Scientist: An arginine sits on one of the target's helices, at a site shared with aromatic residues and several lysines. The target is a PX domain containing protein from Parabasalia, possibly just one domain of it, and the binder is a 69-residue minibinder.

The target sequence is: MNIPISNLSQKKQAQLQLSNVIPPMYISIESYNYESSVKAVVYEIEVGIQNNQMVSTHVIHRRFSAMKTFDTQIRSQFGDSHYLLSFPPKTLFPNTSKAFLEQRSEQLQKYLANLVKIPGLSSSPTFTQFFEIDDSALSDM

The starting binder is: MSYYERYLSARNDREKDERLDEILRALGLPPRARRRLRRRGRRNMRRYGVPDDEDDFDEFIHFLIAEEQ

The predicted pose of the binder on its target:
Amino acid sequence: MNIPISNLSQKKQAQLQLSNVIPPMYISIESYNYESSVKAVVYEIEVGIQNNQMVSTHVIHRRFSAMKTFDTQIRSQFGDSHYLLSFPPKTLFPNTSKAFLEQRSEQLQKYLANLVKIPGLSSSPTFTQFFEIDDSALSDM
Amino acid sequence: MSYYERYLSARNDREKDERLDEILRALGLPPRARRRLRRRGRRNMRRYGVPDDEDDFDEFIHFLIAEEQ
């Protein structure tokens, strides 16, 4: 989907403005739900890729464990960047209320929003494959 | 040993129920809530299977608790 930047939420516009990857991008958790057929909470993640005043958007679905595996892989490549935040921890002091899932989603969102500040990240196949970013979307020839 | 590993170590339905009760009790739930959540959680896992790892299992437990409302 291709929309004007001005139609994006303030949060997504801010991620684009602060993005240090080429082209500028945002990564936003839109929702999550427990999917019994997958036996996991599945996060709905929107990826936005800027081209001039337009943004090309697509949605992926990822479980926490897949994002944890991604972090292990990308940390071997970019572990020295202070924008590669610590991956959200296993909860050791459970807030046993409804807040546990919201807190994890917020921590994951912060982690993902900082990824796009890592210079050179869009050149990593680990990154582009995990977020389903086509070479055509990366063209700045 | 994690709660997930203790749950997986259960050899029959009675032990699975006991392991799940231990987890819910450790999370501070009272007896009536534990009984309801054991029924729902065990039914879900019998139909769809047990989550594939500790992180997904923890999210499942918290999702059950959050839905108790």

Colleague: That arginine is the target's R104, and the binder approaches the site mainly with its fourth helix. Every structure and outcome here is a computed prediction, untested by experiment.

Scientist: Each round mutates the parent, the best binder so far. Real talk, is E59R bad news for binding?

Colleague: Yes, predicted binding suffers badly. The parent's E59, in helix 4, rests against the target's V41 and R104, hydrogen-bonds to Y43 and forms a salt bridge with R104. The variant has no reliable placement, probably because arginine puts positive charge opposite positive charge. E59 stays.

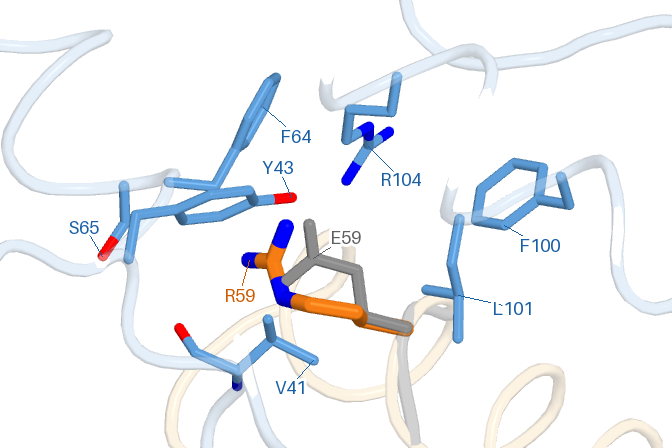
E59R, overlaid on the parent's pose, is shown with the old side chain in gray, the new one in orange and target residues, including V41, Y43 and R104, in blue. In every panel, a dashed line is a polar contact in that particular model; the discussion ignores those that don't recur across predictions.

Scientist: In the model, does E59R together with Q69N tighten or loosen the complex?

Colleague: It loosens the modelled complex greatly, again leaving the pose uncertain. The binder's terminal Q69 only grazes the target's K98, and E59R alone does comparable damage, so Q69N offers no visible rescue. Neither is kept.

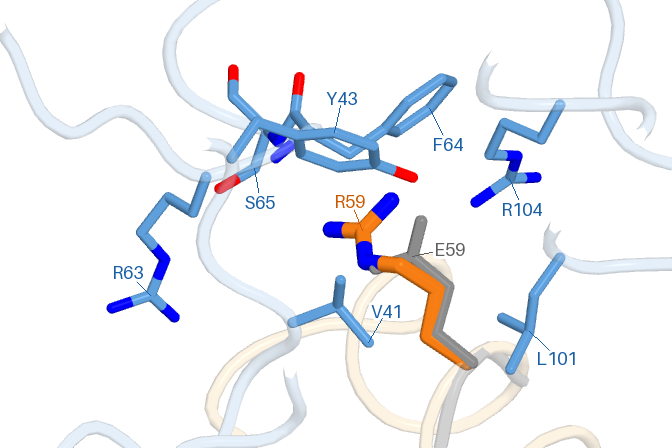
E59R from the double mutant is overlaid on the parent's pose near the target's V41, Y43, R63 and R104.

Scientist: Does F60W compromise recognition of the target?

Colleague: Yes, predicted recognition is compromised. The parent's F60, in helix 4, leans on the target's Y34, while the tryptophan variant finds no convincing pose. The larger ring may not fit, and the parent stands.

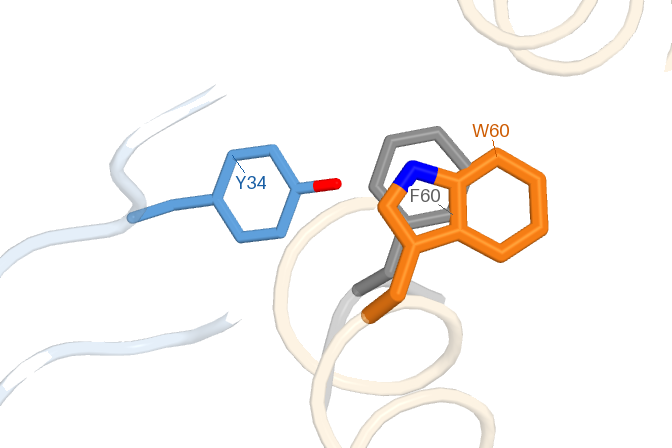
F60W is shown beside the target's Y34.

Scientist: Is binding diminished in the E54A variant?

Colleague: No, predicted binding is essentially undiminished. Alanine in helix 4 gives up the salt bridge to the target's K90, while the binder's F63 gains contact with the target's N33. That bridge seems dispensable, but with no gain, E54 stays.

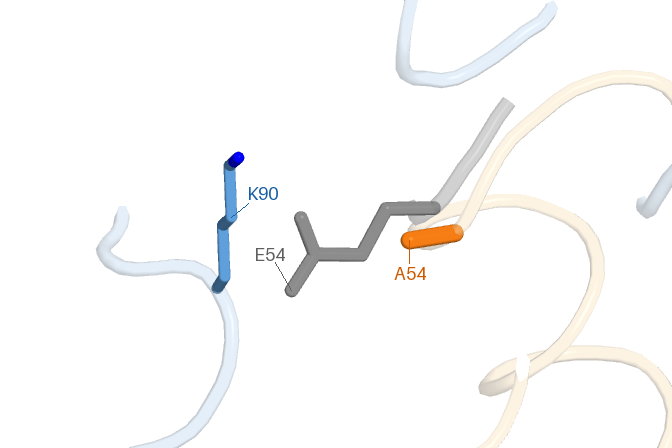
E54A is shown with the target's K90.

Scientist: Is F63Y bad news for binding?

Colleague: No, the prediction is about neutral. Either ring in helix 4 lies against the target's Y34 and L101, so the added hydroxyl seems tolerated, though the binder's A66 loses touch with the target's K98. The parent keeps F63.

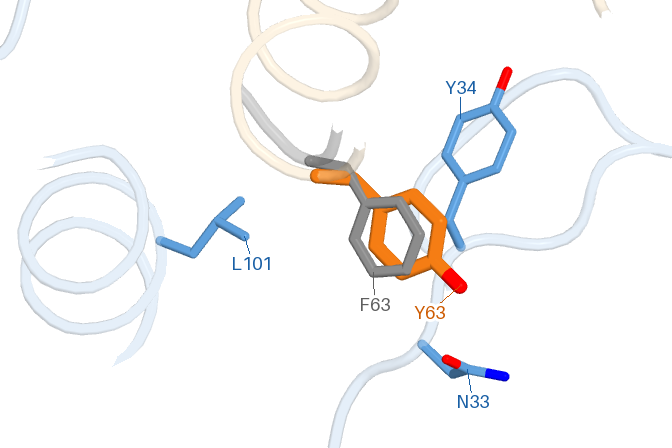
F63Y is shown among the target's N33, Y34 and L101.

Scientist: Does A26E tighten or loosen the modelled complex?

Colleague: It tightens the modelled complex and becomes the parent. Neither alanine nor glutamate at this helix 2 position makes lasting contact with the target. The binder's F63 gains the target's N33, but that also happens with the neutral E54A, so the contacts don't explain the improvement.

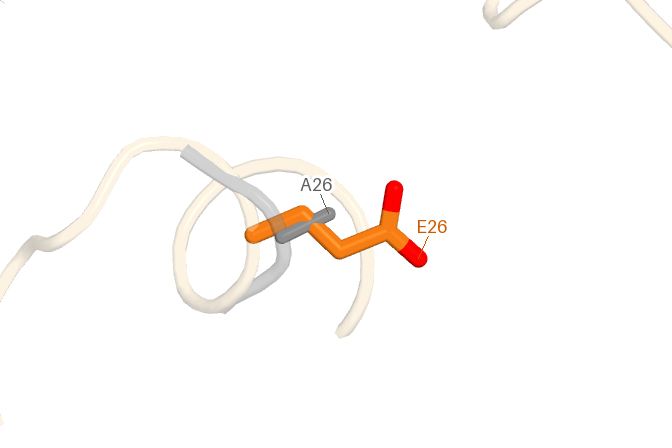
A26E is shown with no target residue close enough to draw.

Scientist: Does H62A compromise recognition?

Colleague: No, predicted recognition is about the same. H62, in helix 4, hydrogen-bonds to the target's S97 and nestles against S97, F100 and L101. Alanine retains only F100 and L101, and the binder's A66 also loses S97. New packing of the binder's E54 on the target's K90, and E59 on the target's L101, may compensate. H62 stays.

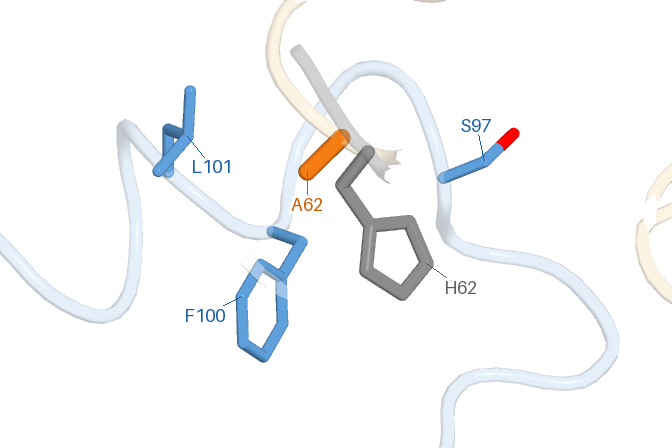
H62A is shown with the target's S97, F100 and L101.

Scientist: Is binding diminished in the L27K variant?

Colleague: Yes, predicted binding is sharply diminished, with no dependable pose. L27, in helix 2, has no regular target contact to lose. Perhaps leucine supports the binder's own fold in a way charged lysine cannot. It is retained.

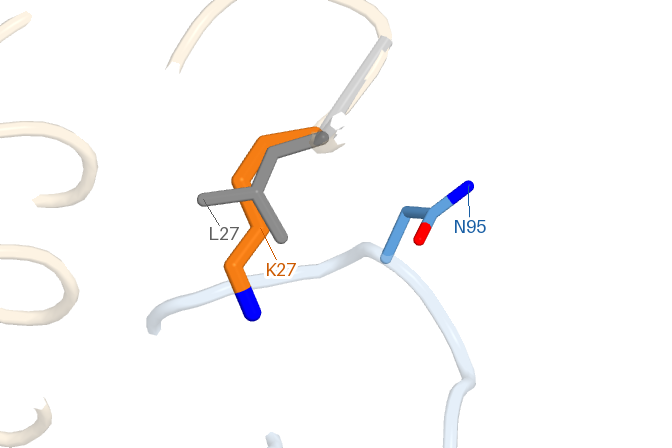
L27K is overlaid on the parent's pose near the target's N95.

Scientist: Is E26S combined with E59I bad news?

Colleague: Yes, predicted binding suffers heavily and the placement becomes uncertain. Isoleucine cannot supply E59's hydrogen bond to the target's Y43 or its salt bridge with R104. That is a plausible cause, but E26S, away from the interface, also removes a helpful glutamate, so the blame can't be divided. Both are dropped.

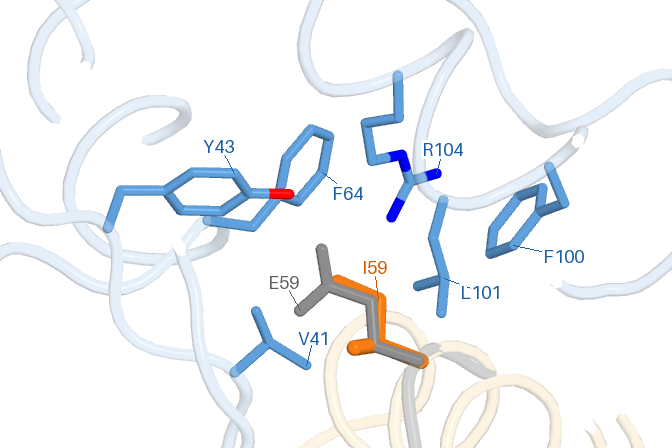
E59I is shown among the target's V41, Y43, F64 and R104.

Scientist: In the model, does G41M tighten or loosen the complex?

Colleague: It tightens the predicted complex and is carried forward. Neither residue at this helix 3 position holds on to the target, yet the binder's F63 now also reaches the target's Y32 and V41. Methionine favors a helix more than glycine does, so it may steady the binder and help indirectly.

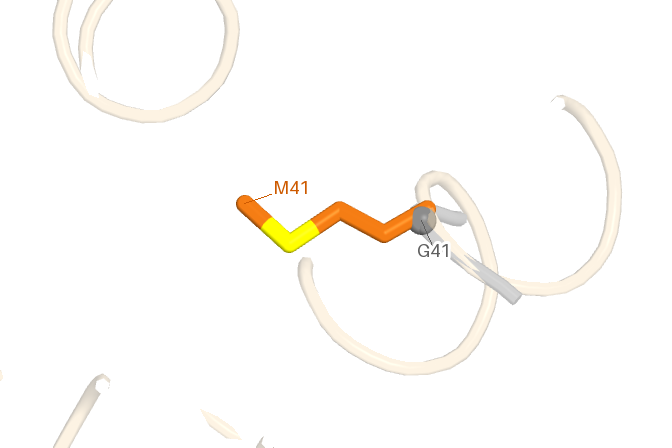
G41M is shown without any target residue in drawing range.

Scientist: Does N44Q with F60N compromise recognition?

Colleague: No, predicted recognition improves, and the pair joins the parent. In helix 3, N44 hydrogen-bonds to the target's S36, whereas the longer Q44 hydrogen-bonds to Y34 and touches both. In helix 4, N60 keeps phenylalanine's contact with the target's Y34, adds A40, and hydrogen-bonds to the backbone of K39 and V41.

The binder's Y48 also gains the target's S37 and K39, and its P51 meets that same lysine, while its D52 loses the salt bridge there. A small amide plausibly suits the strand's available backbone groups, but neither mutation can be credited alone.

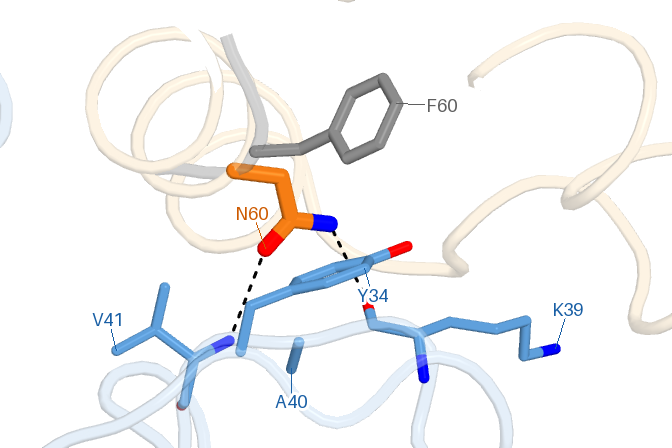
F60N is shown with the target's Y34, K39, A40 and V41.

Scientist: Is binding diminished in the R32E variant?

Colleague: Yes, predicted binding is greatly diminished, and no trustworthy pose emerges. R32, in helix 3, has no persistent target contact, so the interface offers no explanation. Reversing its charge might upset interactions within the binder. R32 stays.

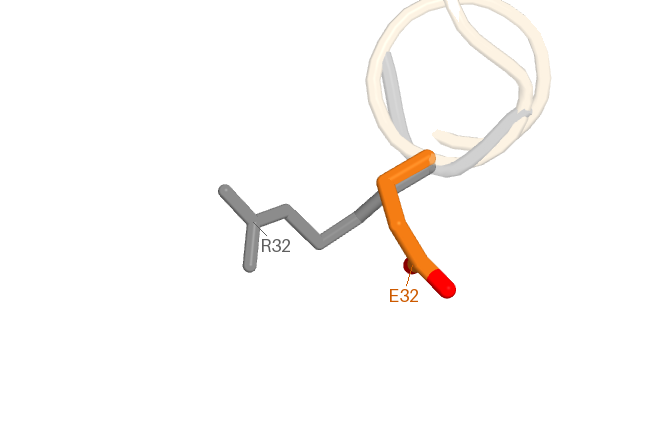
R32E is overlaid on the parent's pose, with no target residue near enough to draw.

Scientist: Is N12T plus L64E bad news for binding?

Colleague: Yes, predicted binding suffers severely, with the pose unresolved. The binder's N12 is a loop residue with no stable target contact, while L64, in helix 4, sits against the target's Y34. A charge probably suits that ring less than leucine does, though N12T could contribute. Neither is adopted.

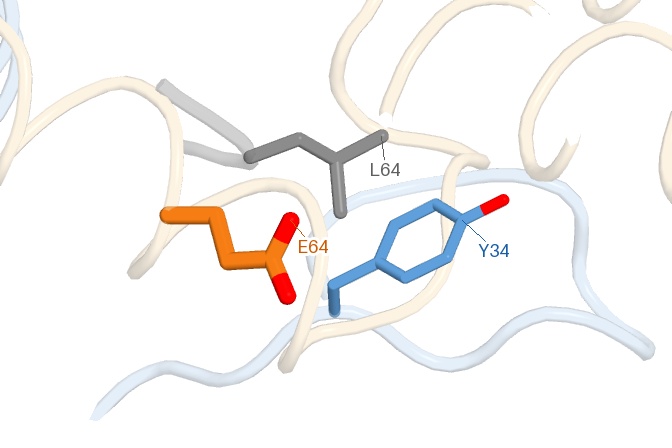
L64E is overlaid on the parent's pose beside the target's Y34.

Scientist: Do A33R and R47K together tighten or loosen the modelled complex?

Colleague: They loosen the modelled complex, so the parent stands. Both positions are in helix 3, and neither engages the target steadily before or after. The contacts reveal neither the cause nor which mutation matters.

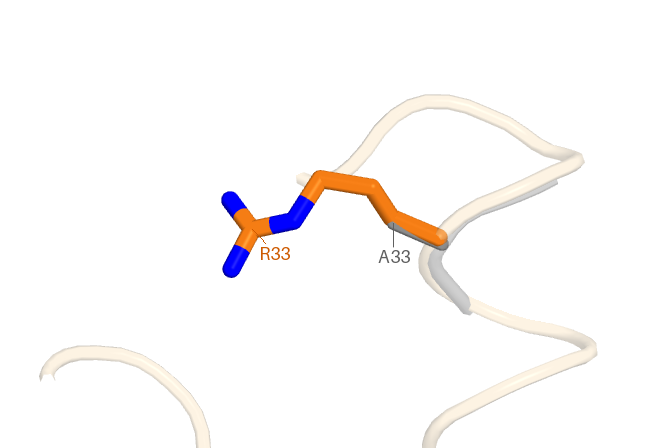
A33R is shown with no target residue close enough to appear.

Scientist: Does D13E compromise recognition?

Colleague: No, predicted recognition is roughly unaffected. This helix 2 position keeps its charge and still makes no lasting target contact. The binder's D53 loses a salt bridge with the target's K68 at little apparent cost. D13 remains.

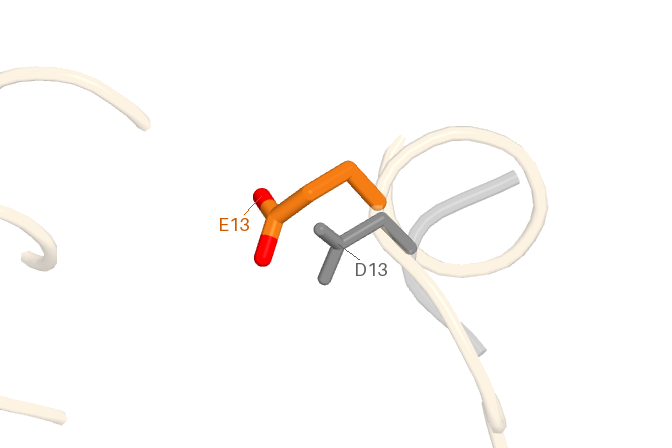
D13E is shown with no target residue within drawing distance.

Scientist: Is binding diminished with Y48F and E59A?

Colleague: Yes, predicted binding is much diminished. In helix 3, Y48 touches the target's S36, S37 and K39, but phenylalanine keeps only S36. A59 retains only the target's V41, losing Y43 and R104. The binder's Q44 also loses its hydrogen bond to the target's Y34 and its contact with S36, and the binder's D53 leaves the target's S65. Losing glutamate probably matters, although Y48F may share the blame. Both are discarded.

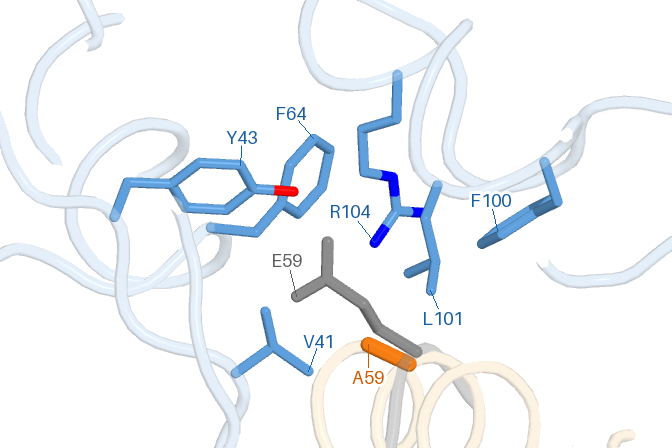
E59A is shown with the target's V41, Y43, F100 and R104.

Scientist: Which design is best overall?

Colleague: The one carrying A26E, G41M, N44Q and F60N. It is predicted to bind far better than the start, with a confidently modelled interface.

Its sequence is: MSYYERYLSARNDREKDERLDEILRELGLPPRARRRLRRRMRRQMRRYGVPDDEDDFDENIHFLIAEEQ

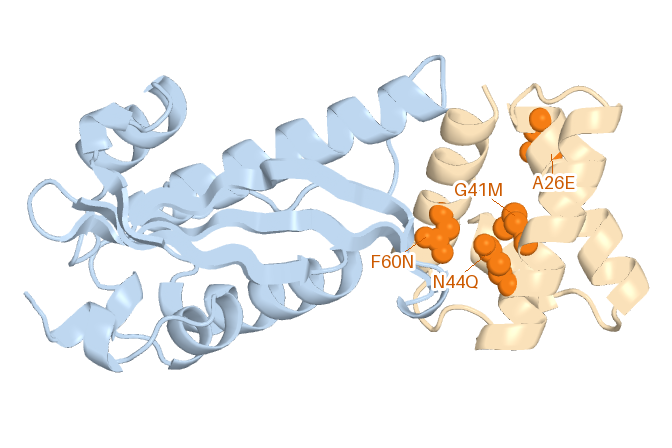
The final complex shows the target in pale blue and the binder in pale orange, with side chains that differ from the start as orange spheres.

Scientist: So what does this target want from a binder?

Colleague: The predictions favor glutamate at binder position 59, facing the target's Y43 and R104. Every variant replacing it fares much worse, though only arginine is tried alone. They favor the amides Q44 and N60 as a pair, bonding to the target's Y34 and strand backbone. Around that tyrosine, the binder offers leucine at 64 and an aromatic ring at 63, where phenylalanine or tyrosine serves, while its Y48 covers the target's S36, S37 and K39.

The binder's acidic stretch from D52 to D56 complements the target's R63, K68 and K90, although the side chains of binder residues E54 and H62 each look expendable. Away from the interface, the predictions favor the binder's E26 and M41, along with keeping L27 and R32. They argue against positive charge at 59, tryptophan at 60 and, less certainly, negative charge at 64.